# Designing a nanobody against a DUF4468 domain-containing protein

The target is a DUF4468 domain-containing protein, and the sequence used here may represent one domain of it. The site on it consists mostly of loops.

Target sequence: MKKLLLFLTLSTIFVNAQSFKLSPDGIINEKDTAKNYIVLDFADKSQAELFKATRMYLQKQFNSPDNVISIVDNDQIVVNAVAKYAVSNLDYTYQDIYTFKDGKIKYQPTIKYLQTNSNYSSSKLPYRGFDGIYNDNGQLNRENLKEPLEKYLNSKLTQIKTGIQKELTDNNF

The binder is a 114-residue nanobody (VHH) with three variable loops, CDR1, CDR2 and CDR3.

Starting sequence: DVQLQESGGGLVQAGGSLRLSCAASGSISRFLEMGWWRQAPGKEREFVARIINGRTIELADSVKGRFTISIDSAENTLALQMNRLKPEDTAVYYCFAADRKDYWGQGTQVTVSS

Folding the sequences together gives this model.
Amino acid sequence: MKKLLLFLTLSTIFVNAQSFKLSPDGIINEKDTAKNYIVLDFADKSQAELFKATRMYLQKQFNSPDNVISIVDNDQIVVNAVAKYAVSNLDYTYQDIYTFKDGKIKYQPTIKYLQTNSNYSSSKLPYRGFDGIYNDNGQLNRENLKEPLEKYLNSKLTQIKTGIQKELTDNNF
Amino acid sequence: DVQLQESGGGLVQAGGSLRLSCAASGSISRFLEMGWWRQAPGKEREFVARIINGRTIELADSVKGRFTISIDSAENTLALQMNRLKPEDTAVYYCFAADRKDYWGQGTQVTVSS
């Protein structure tokens, strides 16, 4: 079978994969809009293995991991960080929560705000509020940010999945 | 690259009004912040007014109650309505926009005579 045919098959399968989208109440699971998280499945991996692999992955993503990563036993990792210029040339300030069980990682991203970062401007755009991405009535104020932010979130989700899997498969001695 | 062009400056007597306008070459809705700064001769550029997220307005104390800032999305322009002008409002007024970078217009002169 040619690689092109396999690629088309994989692309069709991934149309049904879990992804994030924006809603007035926050980031939600596109396939289950009552949830603000996605569960990543890792068959035959213990909670401790998933915690270790995720911690190792996350520590590599930050210059000063101890400043942004908080750990609650082997049960949970919380990241509070800023991704510079990550969305439409704005800084992206966020919290990510990873919760671990045997075979599963629950991944829950939250947008705190977007922000300009220049010599003359440091204005914040909150997710919801009078001047937020969504207003208090749940209407989208910043139409030009929805697609770029969804693309960023889902690209990051893919990078997280791949990165954790790499840590799990690297039998580092 | 975005280009900003001010208009509406001129000479006005104290107590009078002027309306400044700023046209942008690209959609102004992309910017998190737009605003007006001014510079009098021999002084540093100072903040006048800004709109954040197209909604939240901040004004310098010296212009509160006299100046109004607004965006016309249909015309793709930023406006500054200046009422009850004083001689100390005399300056070059600059249109400003920000995302990752600061963008400035070339300025328009406002002169308030006594």

All structures here are predicted, and every binding outcome is computed from their interfaces rather than measured. Numbering runs sequentially along each chain instead of following an antibody scheme. Each variant is compared with the parent sequence, the best design so far, and all mutations are in the binder.

## The three CDR loops

Problem 1. What does E33→R in CDR1 do?

Solution. It is predicted to weaken binding. An acid becomes a longer, positive side chain, but neither design has a reliably modelled position on the target, so contacts cannot explain the loss.

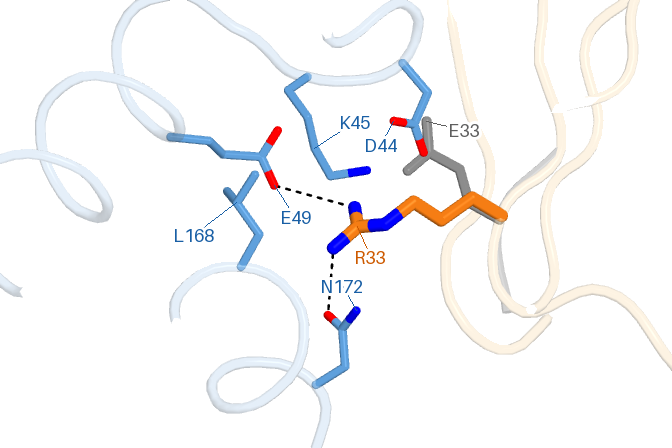
E33→R near target K45, E49 and L168, with the old binder overlaid on the new pose, the old side chain gray, the new one orange and target residues blue. Only one of the repeated predictions is pictured each time, with dashes for its possible hydrogen bonds; a bond that most other predictions lack is treated as absent in the text.

Problem 2. How does D102→Q in CDR3 fare?

Solution. Predicted affinity falls. Glutamine removes a negative charge and adds length, though with the pose still uncertain, neither change can be tied to a contact.

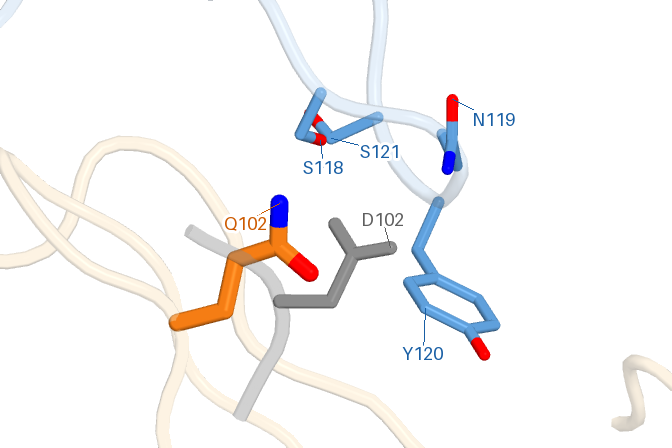
D102→Q beside target S118, N119, Y120 and S121.

Problem 3. What follows from D99→S + D102→W, both in CDR3?

Solution. The variant underperforms in silico. The loop trades two acids for a small hydroxyl and a bulky ring. No dependable pose emerges, and the two effects cannot be separated.

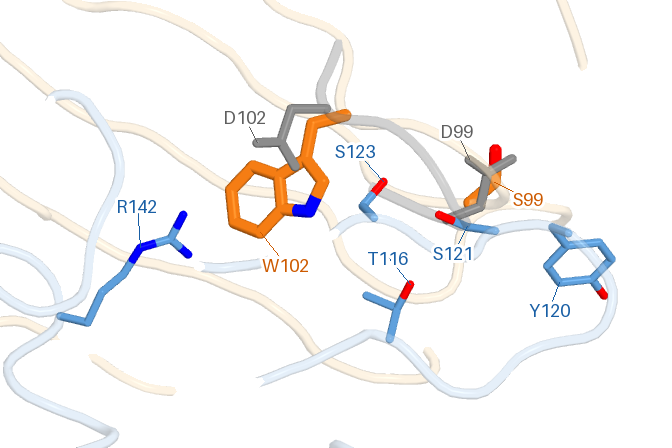
D99→S + D102→W near target T116, Y120 and R142, with the old binder overlaid on the new pose.

Problem 4. What about L32→K + R100→E, in CDR1 and CDR3?

Solution. This is a predicted loss. A hydrophobic side chain becomes charged and a positive one turns negative, but the model is too uncertain to show which matters.

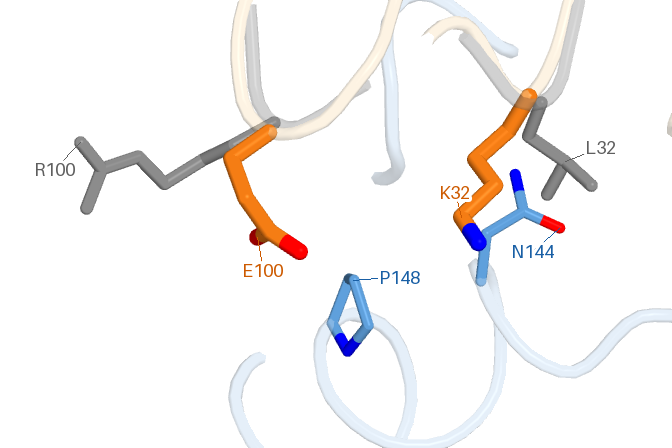
L32→K + R100→E near target N144 and P148, with the old binder overlaid on the new pose.

Problem 5. How does D102→T in CDR3 compare?

Solution. Predicted binding is reduced, again without trustworthy contacts. Threonine and glutamine both fall short here, suggesting that aspartate's charge or shape is useful.

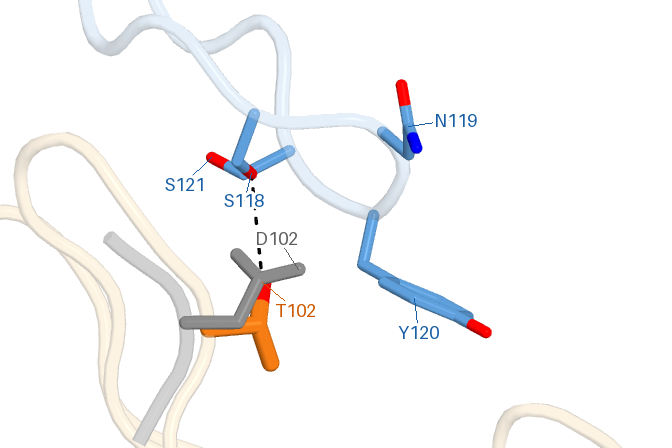
D102→T beside target S118, N119, Y120 and S121.

Problem 6. What is the effect of N53→Y in CDR2?

Solution. Predicted affinity falls. A compact amide gives way to a large aromatic ring, but the placement is too doubtful to establish crowding. The starting design remains the parent sequence.

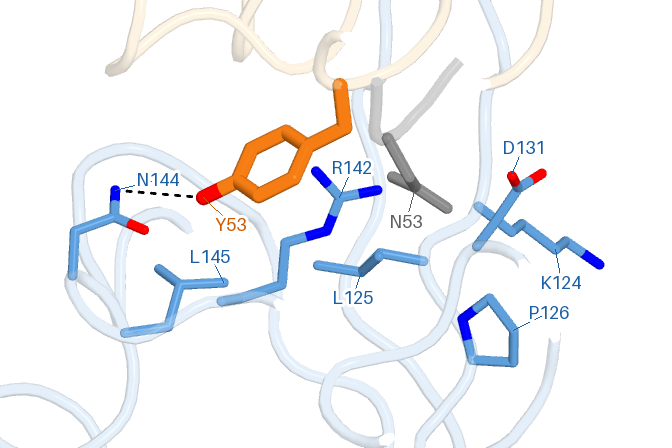
N53→Y among target L125, D131, R142 and N144.

## Around binder positions 56 and 100

Problem 7. What happens with I28→V + T56→S + R100→E, one mutation in each CDR?

Solution. The combination is predicted to strengthen binding and becomes the parent sequence. The binder now adopts a credible pose, with its S56 grazing target D131 and its E100 lightly meeting target S88, N89 and L90. Binder V28 makes no consistent contact. These faint interactions do not reveal which mutation helps.

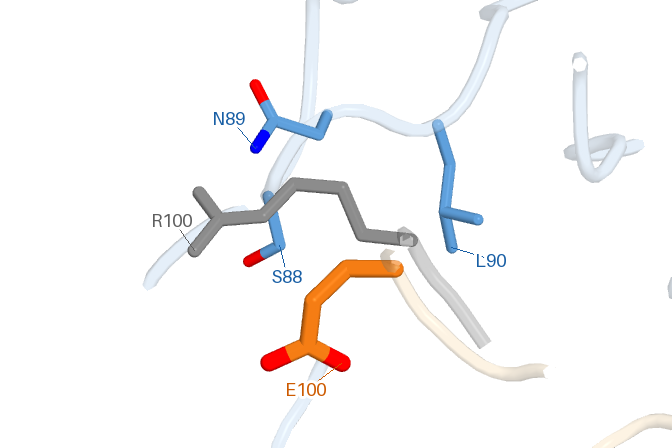
R100→E beside target S88, N89 and L90, with the old binder overlaid on the new pose.

Problem 8. How does R50→M + S56→Y in CDR2 perform?

Solution. It underperforms in silico. In the parent sequence, binder R50 just reaches target Y120 and binder S56 brushes target D131. With the mutations, the pose becomes uncertain. Either the lost charge or the added ring could be responsible.

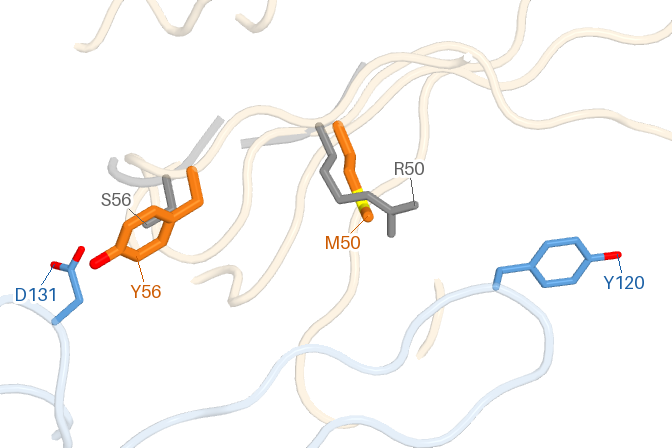
R50→M + S56→Y with target Y120 and D131.

Problem 9. What does E100→R + K101→Y in CDR3 do?

Solution. It brings a large predicted gain, and both mutations are carried forward. Where glutamate made only glancing contact, the restored R100 lies against target Y85 and N89 and forms a backbone-to-backbone hydrogen bond with N89. Binder Y101 skims target S118, whereas K101 had no lasting partner.

CDR2 also engages: binder N53 now rests on target L125 and hydrogen-bonds to the G132 backbone, while binder R55 meets target N141. Arginine's long chain and flat end plausibly suit the tyrosine ring. However, the starting design also has R100, so that residue alone cannot account for the pose.

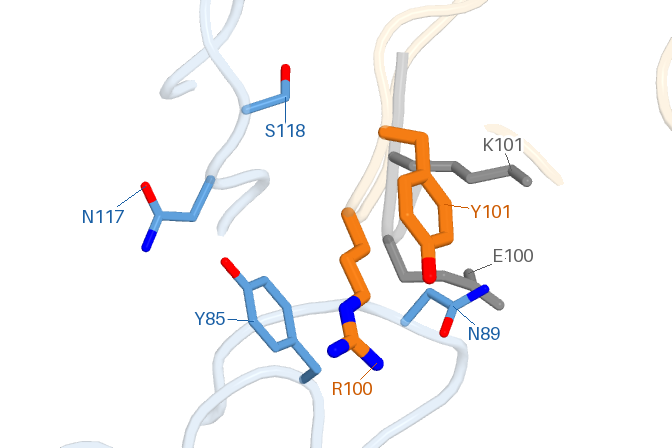
E100→R + K101→Y near target Y85, N89, N117 and S118, with the old binder overlaid on the new pose.

## Polar residues of CDR1 and the other loops

Problem 10. What comes of S29→T + D102→Q, in CDR1 and CDR3?

Solution. Predicted affinity falls sharply, and the pose is no longer reliable. In the parent sequence, the backbone of binder S29 hydrogen-bonds to target R142 and N144. Binder D102 bonds to target S118 and the backbone of N119 and Y120, nestling against the latter residues. A short carboxylate suits such a loop, so glutamine may fit poorly, as its earlier loss suggests. S29→T may also contribute.

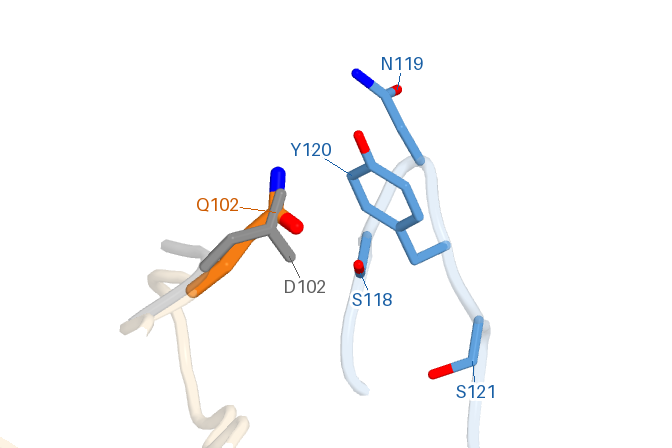
D102→Q beside target S118, N119, Y120 and S121.

Problem 11. How does E33→Q + F96→V + D99→R, in CDR1 and CDR3, fare?

Solution. Predicted binding is greatly reduced, with no convincing pose. Before the change, binder E33 hydrogen-bonds to target S121 and S123, and binder F96 presses against target Y120 and S121. Binder D99 touches and hydrogen-bonds to target N89 while pairing backbones with target N117. A weaker acceptor at 33, a missing ring at 96 or a reversed charge at 99 could each disturb this arrangement.

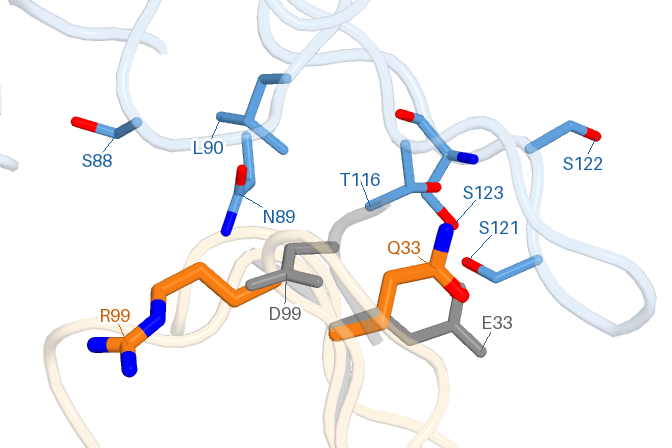
E33→Q + D99→R near target N89, S121 and S123, with the variant overlaid on the earlier pose.

Problem 12. What about S29→F + E33→S + S56→T, in CDR1 and CDR2?

Solution. The result is a large predicted loss, and the binder's placement becomes doubtful. Serine at 33 is probably too short to replace glutamate's bonds to target S121 and S123. Phenylalanine might displace the binder backbone from target R142 and N144, and threonine might alter the hydrogen bond that S56 makes to target D131. No single cause is isolated.

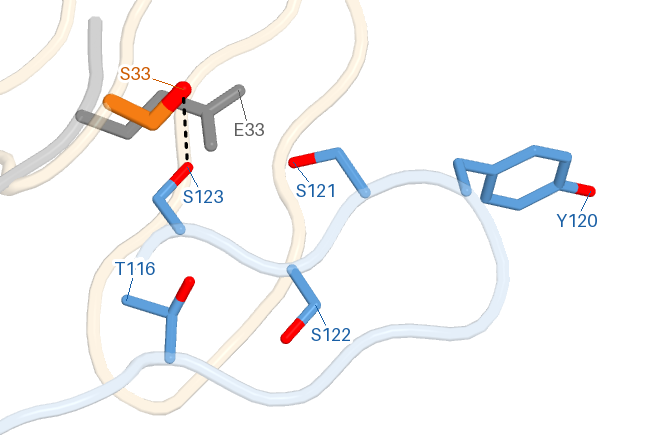
E33→S near target Y120, S121 and S123.

Problem 13. What follows from E33→V + R55→V + D99→Y, spanning all three CDRs?

Solution. The variant underperforms badly in silico and has no dependable pose. Valine cannot supply E33's side-chain hydrogen bonds, or match R55's reach across target F130, D131 and N141. Tyrosine puts a bulky ring where D99 met target N89. Every variant replacing E33 has lost, although only E33→R tests it alone.

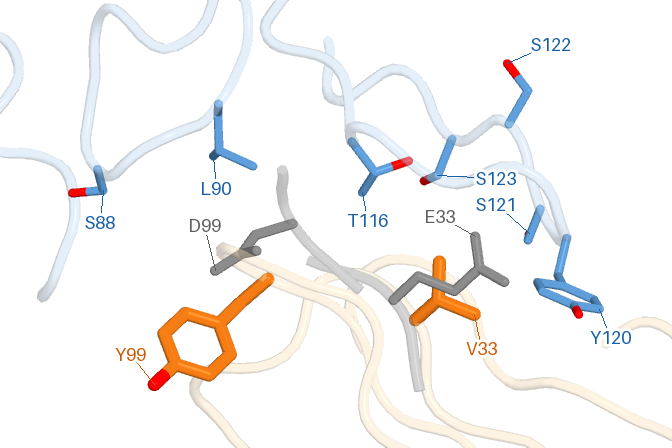
E33→V + D99→Y near target S88, L90, S121 and S123.

## The far end of CDR2

Problem 14. What does S56→R do?

Solution. Predicted affinity rises, and R56 joins the parent sequence. Serine touched and hydrogen-bonded to target D131. Arginine stays against D131, forms a salt bridge with it and hydrogen-bonds to the backbone of target K124. Its charge and reach appear to outweigh the loss of packing between binder N53 and target D131.

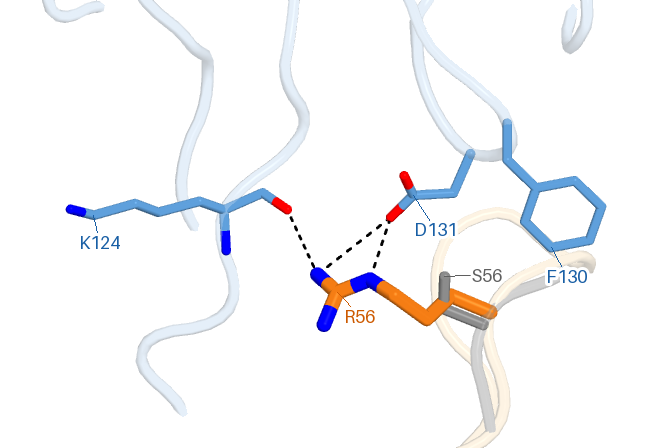
S56→R with target K124, F130 and D131.

Problem 15. How does the neighbouring mutation I57→T compare?

Solution. Predicted binding is essentially unchanged, and the parent sequence keeps I57. Neither side chain engages the target consistently, which probably explains why a polar replacement matters so little.

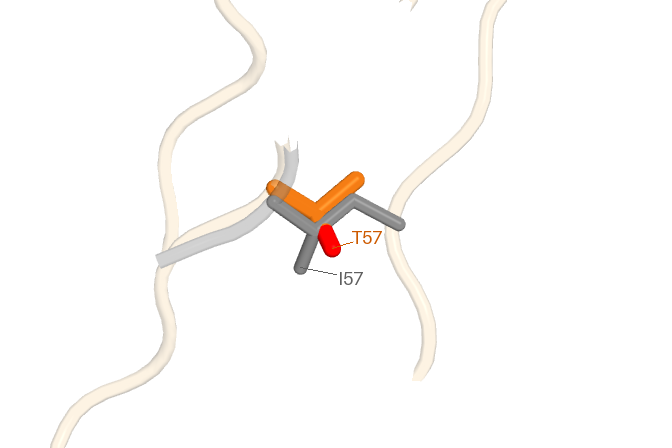
I57→T, with no target residue near enough to be drawn.

## Side chains across the binding face

Problem 16. What is the effect of R100→S in CDR3?

Solution. It is predicted to weaken binding greatly. Serine hydrogen-bonds to the backbone of target S88, and its own backbone bonds to target N89, but arginine's packing against Y85 and N89 disappears. Hydrogen bonds also vanish elsewhere, from binder R55, R56 and D99 to target N141, K124 and N117, respectively. Since this is a single mutation, R100 appears to help seat both CDR3 and CDR2.

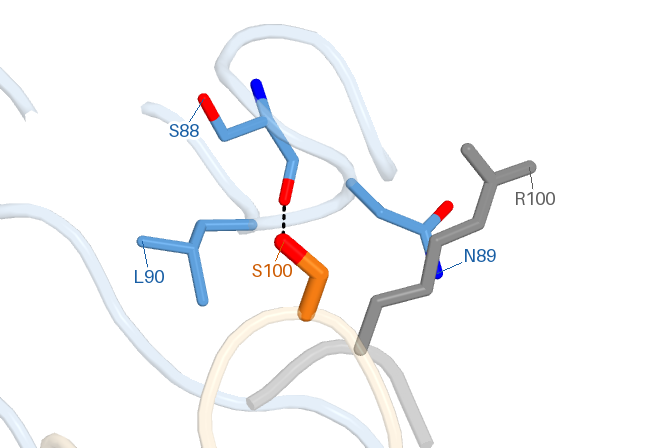
R100→S beside target S88, N89 and L90, with the old binder overlaid on the new pose.

Problem 17. How does L32→F + D102→E, in CDR1 and CDR3, perform?

Solution. Predicted affinity falls steeply, and the pose shifts. Binder L32 sat against target L90, T116 and L125; phenylalanine keeps L90 and L125 but trades T116 for R142 and L145. Binder E102 retains the bond to target S118 but loses aspartate's hold on N119 and Y120.

New packing appears from binder E33, N53 and R100 to target S121, D131 and S88, respectively. Meanwhile, binder I52 leaves target S123, and binder N53 loses target L125 and its bond to the D131 backbone. Both mutations preserve chemical character while adding size, so a poorer fit is likely, though either could be the cause.

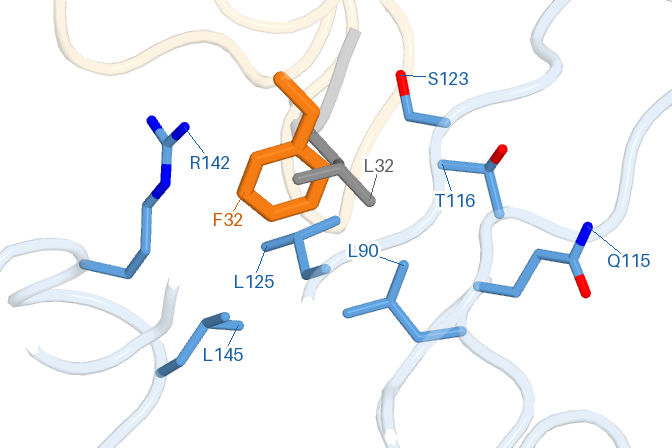
L32→F among target L90, T116, L125, R142 and L145.

Problem 18. What happens with R56→T in CDR2?

Solution. Predicted binding is reduced, so R56 stays. Threonine still hydrogen-bonds to target D131, but gives up the salt bridge, the packing and the bond to the target K124 backbone. As with serine, a short neutral side chain seems to offer less than arginine here.

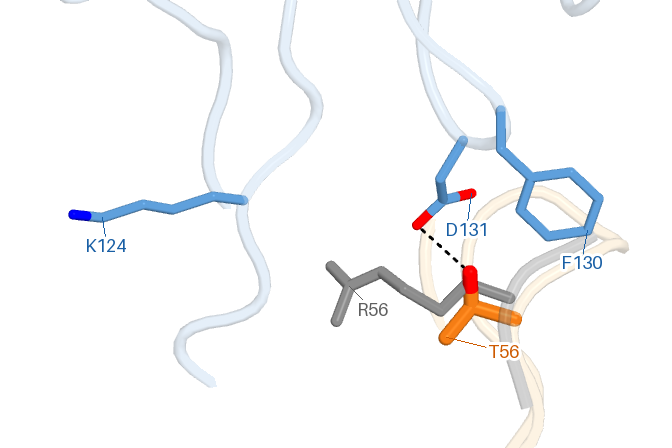
R56→T with target K124, F130 and D131.

## The whole interface

The best design is the variant from Problem 14, which far outperforms the start in silico and has a confidently modelled interface. Its net mutations are I28→V + T56→R + K101→Y, with R100 changed and then restored. The contributions of V28 and Y101 are never isolated.

Final sequence: DVQLQESGGGLVQAGGSLRLSCAASGSVSRFLEMGWWRQAPGKEREFVARIINGRRIELADSVKGRFTISIDSAENTLALQMNRLKPEDTAVYYCFAADRYDYWGQGTQVTVSS

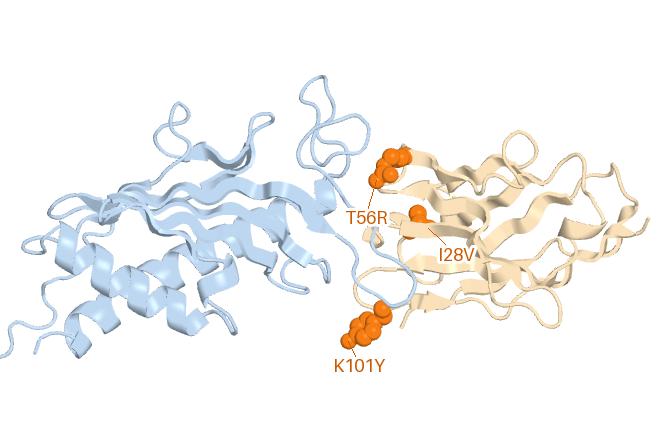
The final complex, with the target pale blue, the binder pale orange and side chains that differ from the start shown as orange spheres.

The predictions most clearly favor arginine at binder positions 56 and 100. R56 pairs with target D131 and reaches the K124 backbone, while R100 lies along target Y85 and N89.

They also favor acids facing the target's polar loops: binder E33 at target S121 and S123, binder D102 at target S118 through Y120, and binder D99 at target N89. Compact N53 appears to suit the space by target L125 and R142. Binder L32 supplies hydrophobic contact with target L90 and L125, binder R55 spans target F130, D131 and N141, and the CDR1 backbone bonds to target R142 and N144. Binder F96 and the untested framework residues W37 and W104 gather aromatic rings around target Y120. Support for L32, R55, F96 and D99 rests only on contacts and combined mutations.

The predictions argue against shortening R56 or R100, neutralizing or reversing those acids, and adding bulk at binder position 53, or at 32 and 102 together. Side-chain length appears to matter here alongside charge.